# Single swaps in a minibinder against a TetR/AcrR family regulator

Target, a TetR/AcrR family transcriptional regulator from Rhodobacterales: MQDDTPTRDRLVTTAATLFRRQGYHATGLAEILAEAGVPKGSLYHHFPDGKAGLAMAAADWTAAFLIRIIDDAFQPAPGYREGMAHYCNKLAKLFQLTDAANTCPISALLFDGPESDAFRGHADHVFQRLIDAVAGHAQRLGLPPDEAVAQAETLLIAVEGAWTLARARRDAAVLRSLPARLLPG

Starting minibinder, 89 residues: GPLRKPNPEVEAQAIDVLTNLPDITGVERKSEHVLSGTYKGKTLEIQLDGDDVLIQIFDEDGNELFSAEVSENVEQAIQDAADKHLGLA

A model of the two together, with the target as the first chain:
């Protein structure tokens, strides 16, 4: 019996990419297996719940990816405003570097993903992880706890809306504009 | 020959690095296989070919300053090339 951690990771990143590009329901397991270069037996070994379980793992992978961007944006920043500006600039770069028409990958799975209360709850947890990461930095940078959470939630809400508008306009500047909108002055 | 469809994991790694390189500007996806960014007139290009990545750096006149093809440690390879040949370090 071998630990197939690299195989699991390949399945998850392939799934996250395909779900983001073409949607959960339009992406077949056979397509994921072929793109990942993985035998069918390995899929159900790692993901007994099949495509739905893979969608949960893809959401987790996406959250970890975004948390690294959050940490990289806020860790070197001298204050919350500067960290927010770094983060929005990194998201604008991410928007420019990904193919077209991307909604936030977590929101994409929420709207075109597993139709289960378990997945909805999982997505909620994933969003909370993002909020917690930003709020943790906000607190470290001097905001009171209640304000840190409120600012983090406001930023998440704004980023989701800005990503949608940036996609409609094909214009990453919408994301770059958020710091001035959220913390004028 | 024709480039192989990018491995999604390798693509994600390249995007992660470019997103996080400080001071790099003009980032864009030029095609399914090519990502780019600029720093002080120099251009970093990342060509995705299946599991492989070709890292190229060009000066302001388009002359190749650096080229390497890698299939492992893609994130570190891109970071190292940028640090050394773009001058980000």
């Amino acid at each position: 019996m071998q630990d197939d951690t690299p195989t699991r990771d390949r399945l998850v990143t392939t799934a996250a990419t395909l779900f983001r590009r073409q949607g959960y329901h339009a992406t077949g397991l056979a397509e994921i297996l072929a793109e990942a270069g993985v035998p069918k037996g390995s899929l159900y070994h790692h993901f007994p719940d099949g495509k739905a379980g893979l969608a949960m793992a893809a959401a987790d992978w996406t959250a970890a990816f975004l948390i690294r961007i959050i940490d990289d944006a806020f860790q070197p920043a001298p204050g919350y405003r500067e960290g927010m500006a770094h983060y929005c600039n990194k998201l604008a770069k991410l928007f420019q570097l990904t193919d077209a028409a991307n909604t936030c990958p977590i929101s994409a799975l929420l709207f075109d993903g597993p139709e289960s209360d378990a997945f909805r709850g999982h997505a909620d947890h994933v969003f909370q992880r993002l909020i917690d990461a930003v709020a943790g930095h906000a607190q470290r940078l001097g905001l009171p706890p209640d304000e840190a959470v409120a600012q983090a939630e406001t930023l998440l809400i704004a980023v989701e809306g800005a990503w949608t508008l940036a996609r409609a306009r094909r214009d990453a500047a919408v994301l770059r504009s958020l710091p001035a909108r959220l913390l004028p002055g | 020959g024709p480039l192989r469809k990018p491995n999604p994991e390798v693509e994600a790694q390249a995007i992660d690095v470019l997103t996080n390189l400080p001071d790099i500007t003009g980032v864009e996806r030029k095609s399914e296989h090519v990502l780019s960014g600029t720093y002080k007139g120099k251009t970093l290009e990342i060509q995705l070919d299946g599991d492989d990545v070709l890292i190229q750096i060009f000066d302001e006149d388009g002359n190749e300053l650096f080229s390497a093809e890698v299939s492992e440690n893609v994130e570190q390879a891109i970071q190292d090339a940028a640090d050394k040949h773009l001058g980000l370090a």

The site is mostly helical. It includes a polar patch around target Thr13, Thr17, Arg21 and Glu35, and a surface where hydrophobic Trp61, Phe65, Ile69, Leu94 and Leu97 lie among charged Arg68, Asp72, Lys90 and Lys93. All structures and binding outcomes described here are computed, not measured.

Each trial makes one swap in the working design, the best binder so far, and is compared with it.

## Trial 1: Arg29→Gln

Binder Arg29, in the first strand, rests on target Leu97 and hydrogen-bonds to the backbones of Gln96 and Leu97, close to the like charge of target Arg21. Glutamine is predicted to diminish binding sharply and is not kept. The variant cannot be placed reliably on the target, but arginine's reach and hydrogen bonding may outweigh any repulsion.

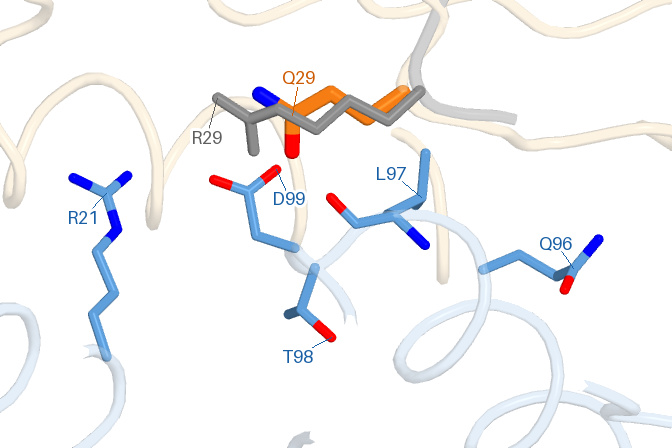
Arg29→Gln laid onto the earlier design's pose, with the old side chain gray, the new one orange, and target Arg21, Gln96 and Leu97 blue. Throughout, dashed lines are the polar contacts of just the one model drawn; some don't hold up in repeat predictions, and the text doesn't count them.

## Trial 2: Asn7→His

Binder Asn7, in the loop before the first helix, has no consistent target contact. With histidine, predicted binding is about the same, so Asn7 stays. His7 lies against target Arg10 and hydrogen-bonds to it, but this contact may gain little over hydration.

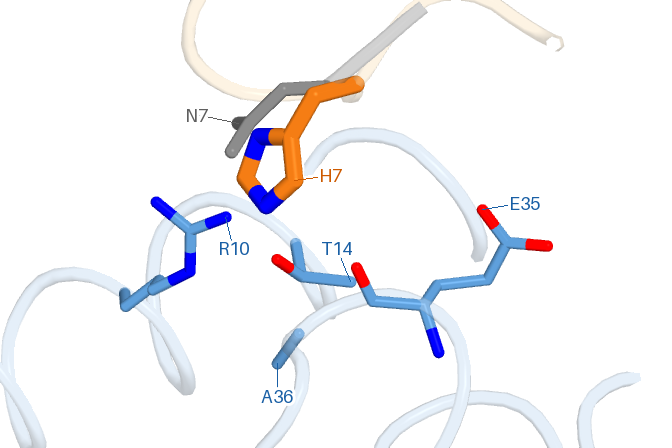
Asn7→His, with target Arg10, Thr14 and Glu35.

## Trial 3: Arg29→Thr

Threonine replaces binder Arg29, the partner of target Gln96 and Leu97. The swap is predicted to diminish binding and is dropped. No dependable model of the complex emerges. Like glutamine, threonine is shorter and uncharged, and probably cannot reproduce arginine's hold on Leu97.

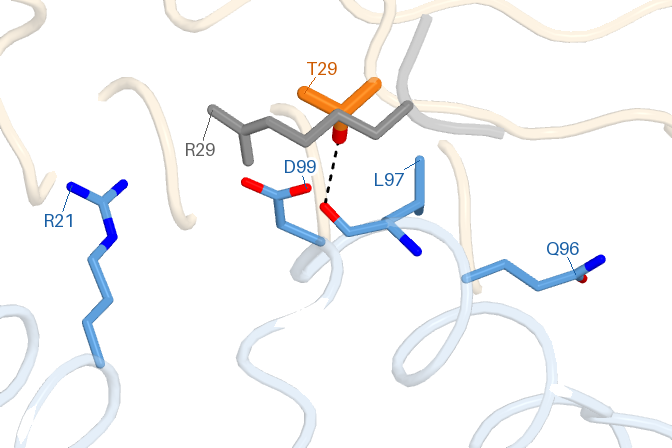
Arg29→Thr, with target Arg21, Gln96 and Leu97.

## Trial 4: Asn20→Thr

At the end of the first helix, binder Asn20 touches target Asp72 and hydrogen-bonds to Lys90. Threonine leaves predicted binding essentially unchanged and is not adopted. Thr20 still meets Asp72 and has a backbone hydrogen bond with Lys90, which may explain the tolerance. Binder Arg29 loses its backbone bond to target Gln96 without evident cost.

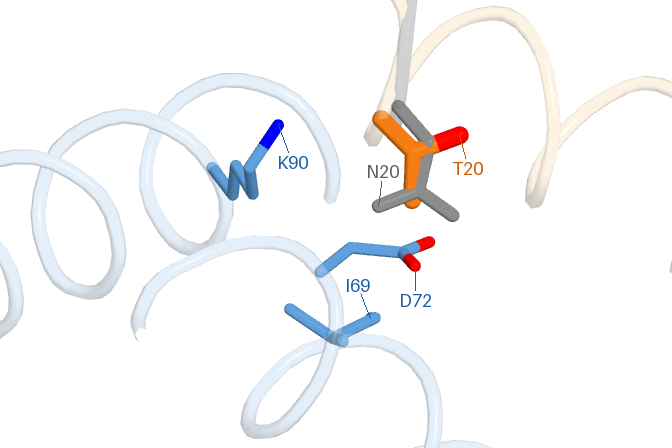
Asn20→Thr, with target Ile69, Asp72 and Lys90.

## Trial 5: Thr19→Val

Binder Thr19, in the first helix, leans on target Lys90. Valine is predicted to boost binding greatly and enters the working design. Val19 nestles among target Ile69, Lys90, Lys93 and Leu94, although binder Arg29 loses its backbone bond to target Gln96. Trading a hydroxyl for a methyl preserves the branched shape and likely suits a pocket lined by aliphatic side chains and lysine methylenes.

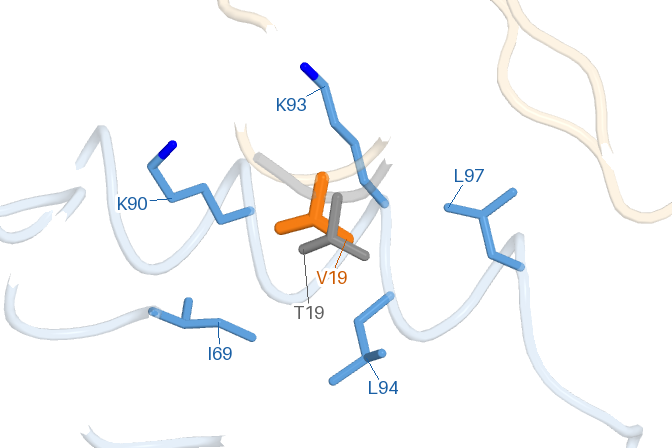
Thr19→Val, with target Ile69, Lys90, Lys93 and Leu94.

## Trial 6: Glu75→Asp

From the second helix, binder Glu75 forms a salt bridge with target Arg68. Predicted binding holds steady with aspartate, and Glu75 remains. The shorter side chain loses the bridge, suggesting that this pairing contributes little.

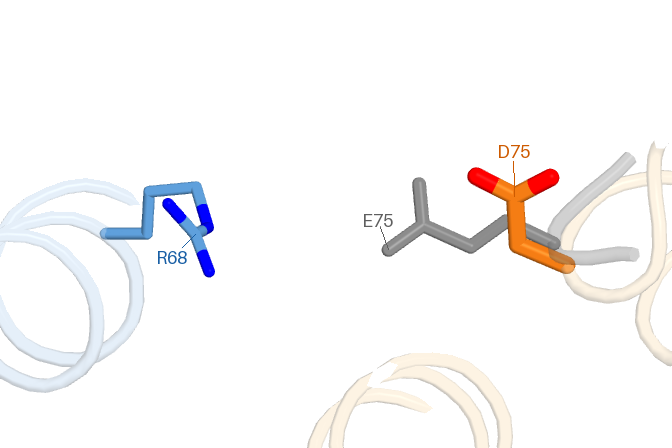
Glu75→Asp, with target Arg68.

## Trial 7: Val27→Phe

Binder Val27, in the first strand, sits against target Lys93, Gln96 and Leu97. Phenylalanine is predicted to diminish binding severely and is rejected. The ring touches the same residues, but binder Ile24 loses its backbone hydrogen bond to target Lys93. The added bulk may push the neighboring loop out of position.

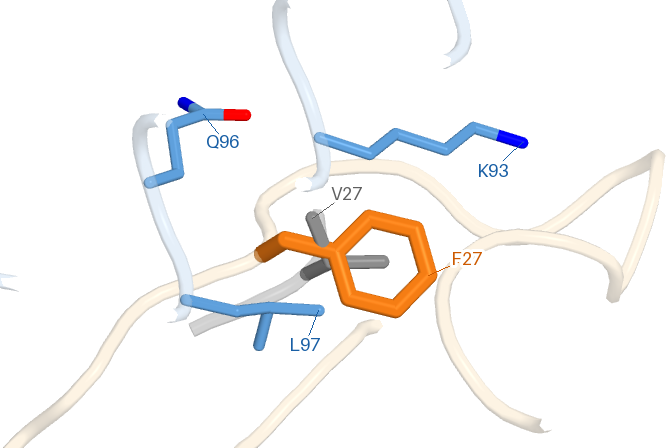
Val27→Phe, with target Lys93, Gln96 and Leu97.

## Trial 8: Ile24→Val

Binder Ile24, in the loop after the first helix, makes a backbone hydrogen bond to target Lys93. Valine has no appreciable effect on predicted binding and is not retained. The bond persists, as is reasonable for a main-chain contact when only a methyl group is removed.

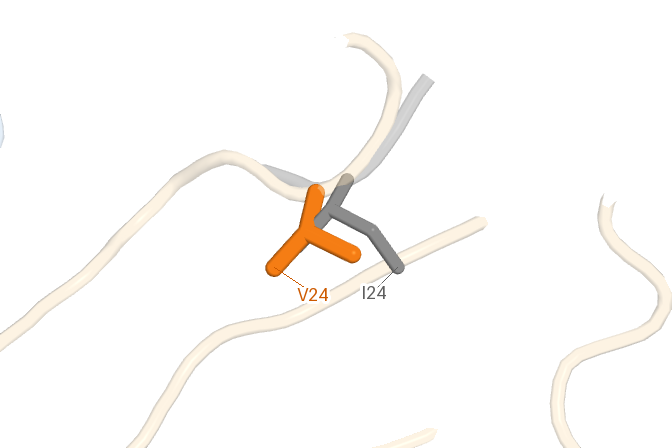
Ile24→Val, with no target residue near enough to draw.

## Trial 9: Leu18→Glu

Binder Leu18, in the first helix, contacts target Leu97. Glutamate is predicted to diminish binding greatly, so leucine stays. The variant's placement is too uncertain to assign contacts. A plausible cause is the cost of burying a carboxylate against a hydrophobic partner.

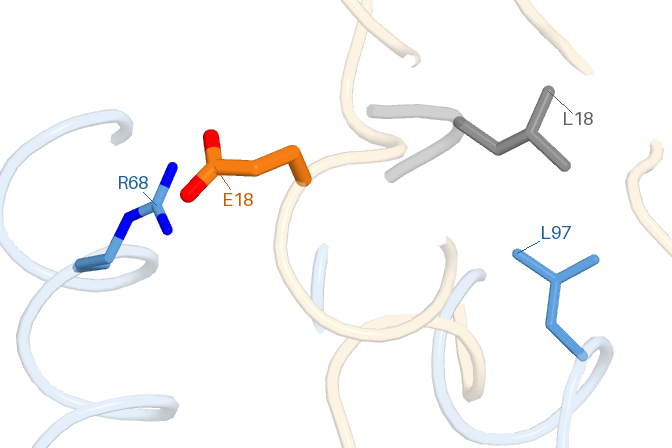
Leu18→Glu laid onto the earlier design's pose, with target Arg68 and Leu97.

## Trial 10: Val19→Tyr

Binder Val19 occupies the space between target Ile69, Lys90, Lys93 and Leu94. A tyrosine here is predicted to diminish binding sharply, and valine is retained. No convincing bound arrangement is found. The pocket probably lacks room for a large ring with a polar tip.

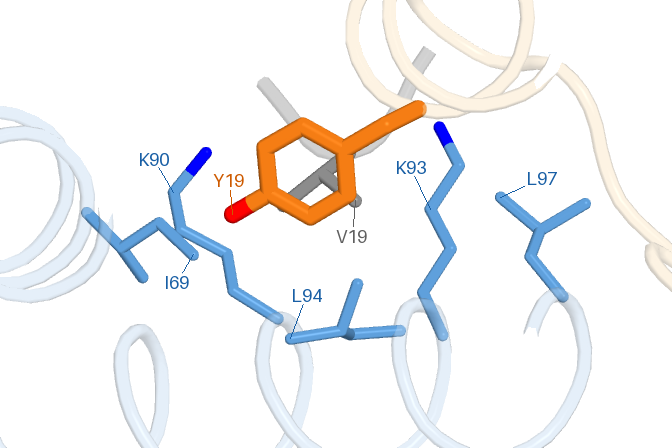
Val19→Tyr, with target Ile69, Lys90, Lys93 and Leu94.

## Trial 11: Glu75→Lys

This swap reverses the charge of binder Glu75, which pairs with target Arg68. Predicted binding is about level, and the working design stands. Lys75 puts a positive charge near Arg68, while binder Arg29 regains its backbone bond to target Gln96. As with aspartate, the salt bridge appears dispensable.

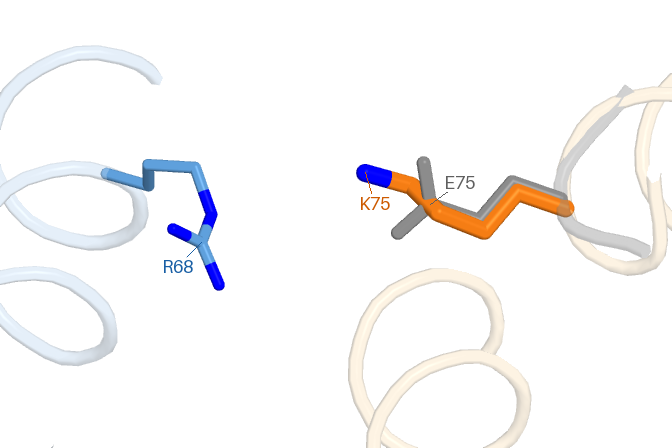
Glu75→Lys, with target Arg68.

## Trial 12: Pro8→His

Binder Pro8, at the start of the first helix, lies on target Thr13, Thr14 and Thr17. Histidine is predicted to boost binding and is carried forward. His8 touches target Thr14, Thr17 and Glu35 and hydrogen-bonds to Glu35, while binder Glu9 gains a backbone hydrogen bond with target Thr13. This polar patch likely rewards a hydrogen-bond donor, which proline lacks.

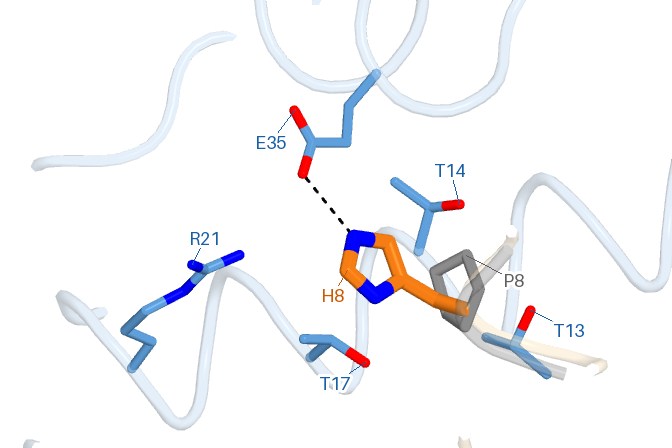
Pro8→His, with target Thr13, Thr14, Thr17 and Glu35.

## Trial 13: Val10→Ile

Binder Val10, in the first helix, makes no lasting contact with the target. Isoleucine is predicted to leave binding much as it is, and is set aside. Ile10 does not engage the target either, so its extra carbon presumably adds nothing to the interface.

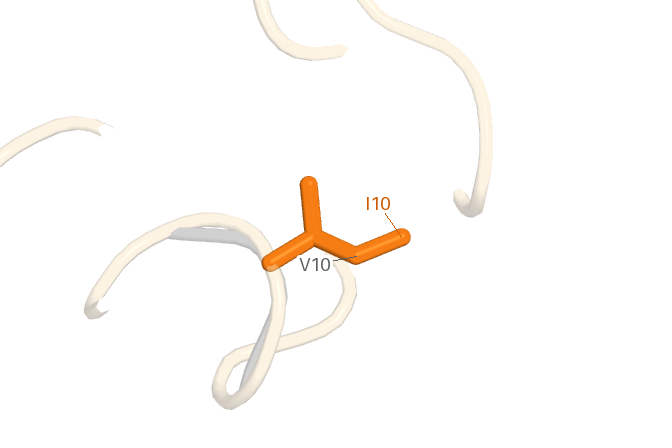
Val10→Ile, with no target residue near enough to draw.

## Trial 14: Asp16→Tyr

In the working design, binder Asp16 of the first helix touches target Phe65 and forms a salt bridge with Arg68. Tyrosine is predicted to boost binding and is kept. Tyr16 spreads across target Phe65, Arg68, Ile69 and Asp72, with hydrogen bonds to Arg68 and Asp72. Broader packing and a bonding hydroxyl seem to more than repay the lost bridge.

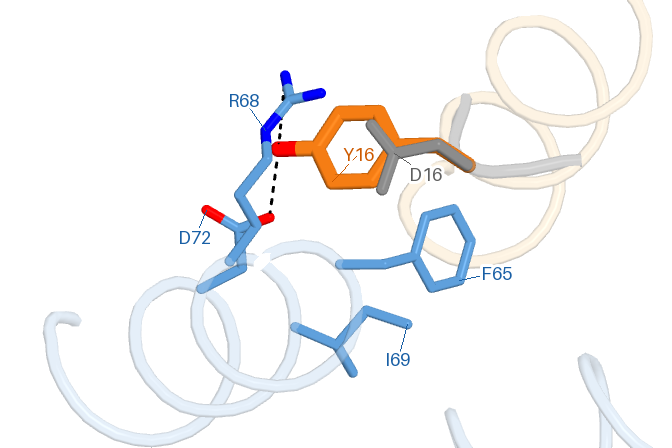
Asp16→Tyr, with target Phe65, Arg68, Ile69 and Asp72.

## Trial 15: His8→Arg

Binder His8 now covers target Thr13, Thr14 and Thr17 and hydrogen-bonds to Glu35. Arginine gives about the same predicted binding, so histidine remains. Arg8 keeps the threonine contacts and forms a salt bridge with Glu35, and binder Glu32 pairs with target Arg21. Repulsion between binder Arg8 and target Arg21 may offset these gains.

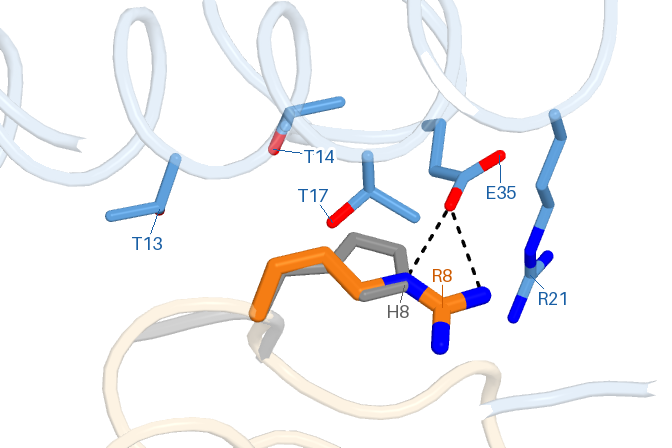
His8→Arg, with target Thr13, Thr14, Thr17, Arg21 and Glu35.

## Trial 16: Ile24→Asp

Aspartate replaces binder Ile24, the loop residue with a backbone bond to target Lys93. The swap is predicted to boost binding and joins the working design. Asp24 has no stable target contact of its own. Instead, binder Val19 and Pro22 gain backbone hydrogen bonds to target Lys93, and binder Asp23 bonds to target His86. The benefit seems indirect, perhaps through a loop rearrangement that the conservative valine does not cause.

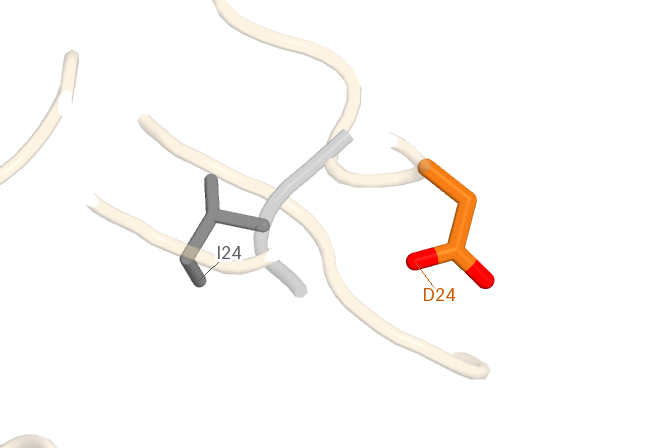
Ile24→Asp, with the old binder laid onto the new pose and no target residue near enough to draw.

## Pro8→His + Asp16→Tyr + Thr19→Val + Ile24→Asp

The best design overall: GPLRKPNHEVEAQAIYVLVNLPDDTGVERKSEHVLSGTYKGKTLEIQLDGDDVLIQIFDEDGNELFSAEVSENVEQAIQDAADKHLGLA

Together, these four swaps are predicted to boost binding greatly over the start, and the interface is modelled with confidence.

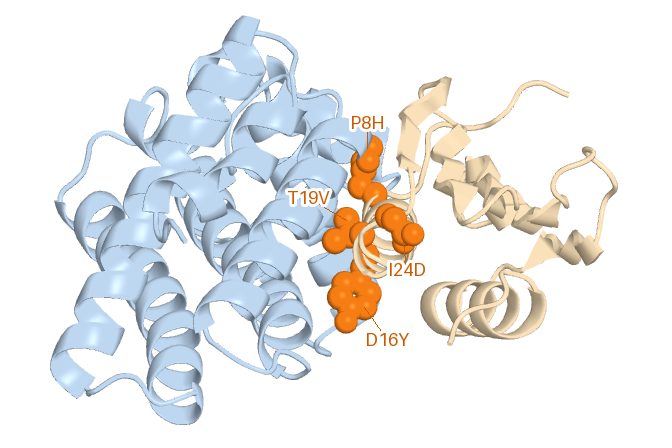
The whole final complex, with the target pale blue, the binder pale orange and the side chains that differ from the start as orange spheres.

For this target, the predictions favor an interface carried by the binder's first helix and first strand. They prefer a compact nonpolar residue at binder position 19, with leucine at 18, valine at 27 and arginine at 29 gathered around target Leu97. They also favor a hydrogen-bond donor at binder position 8 facing target Glu35, a hydroxyl-bearing aromatic at 16 between target Phe65 and Asp72, and aspartate in the binder loop at 24.

The predictions disfavor large rings at binder positions 19 and 27, a negative charge at 18, and shorter neutral side chains at 29. Binder positions 7, 10, 20 and 75 tolerate the swaps tried but show no predicted gain from them.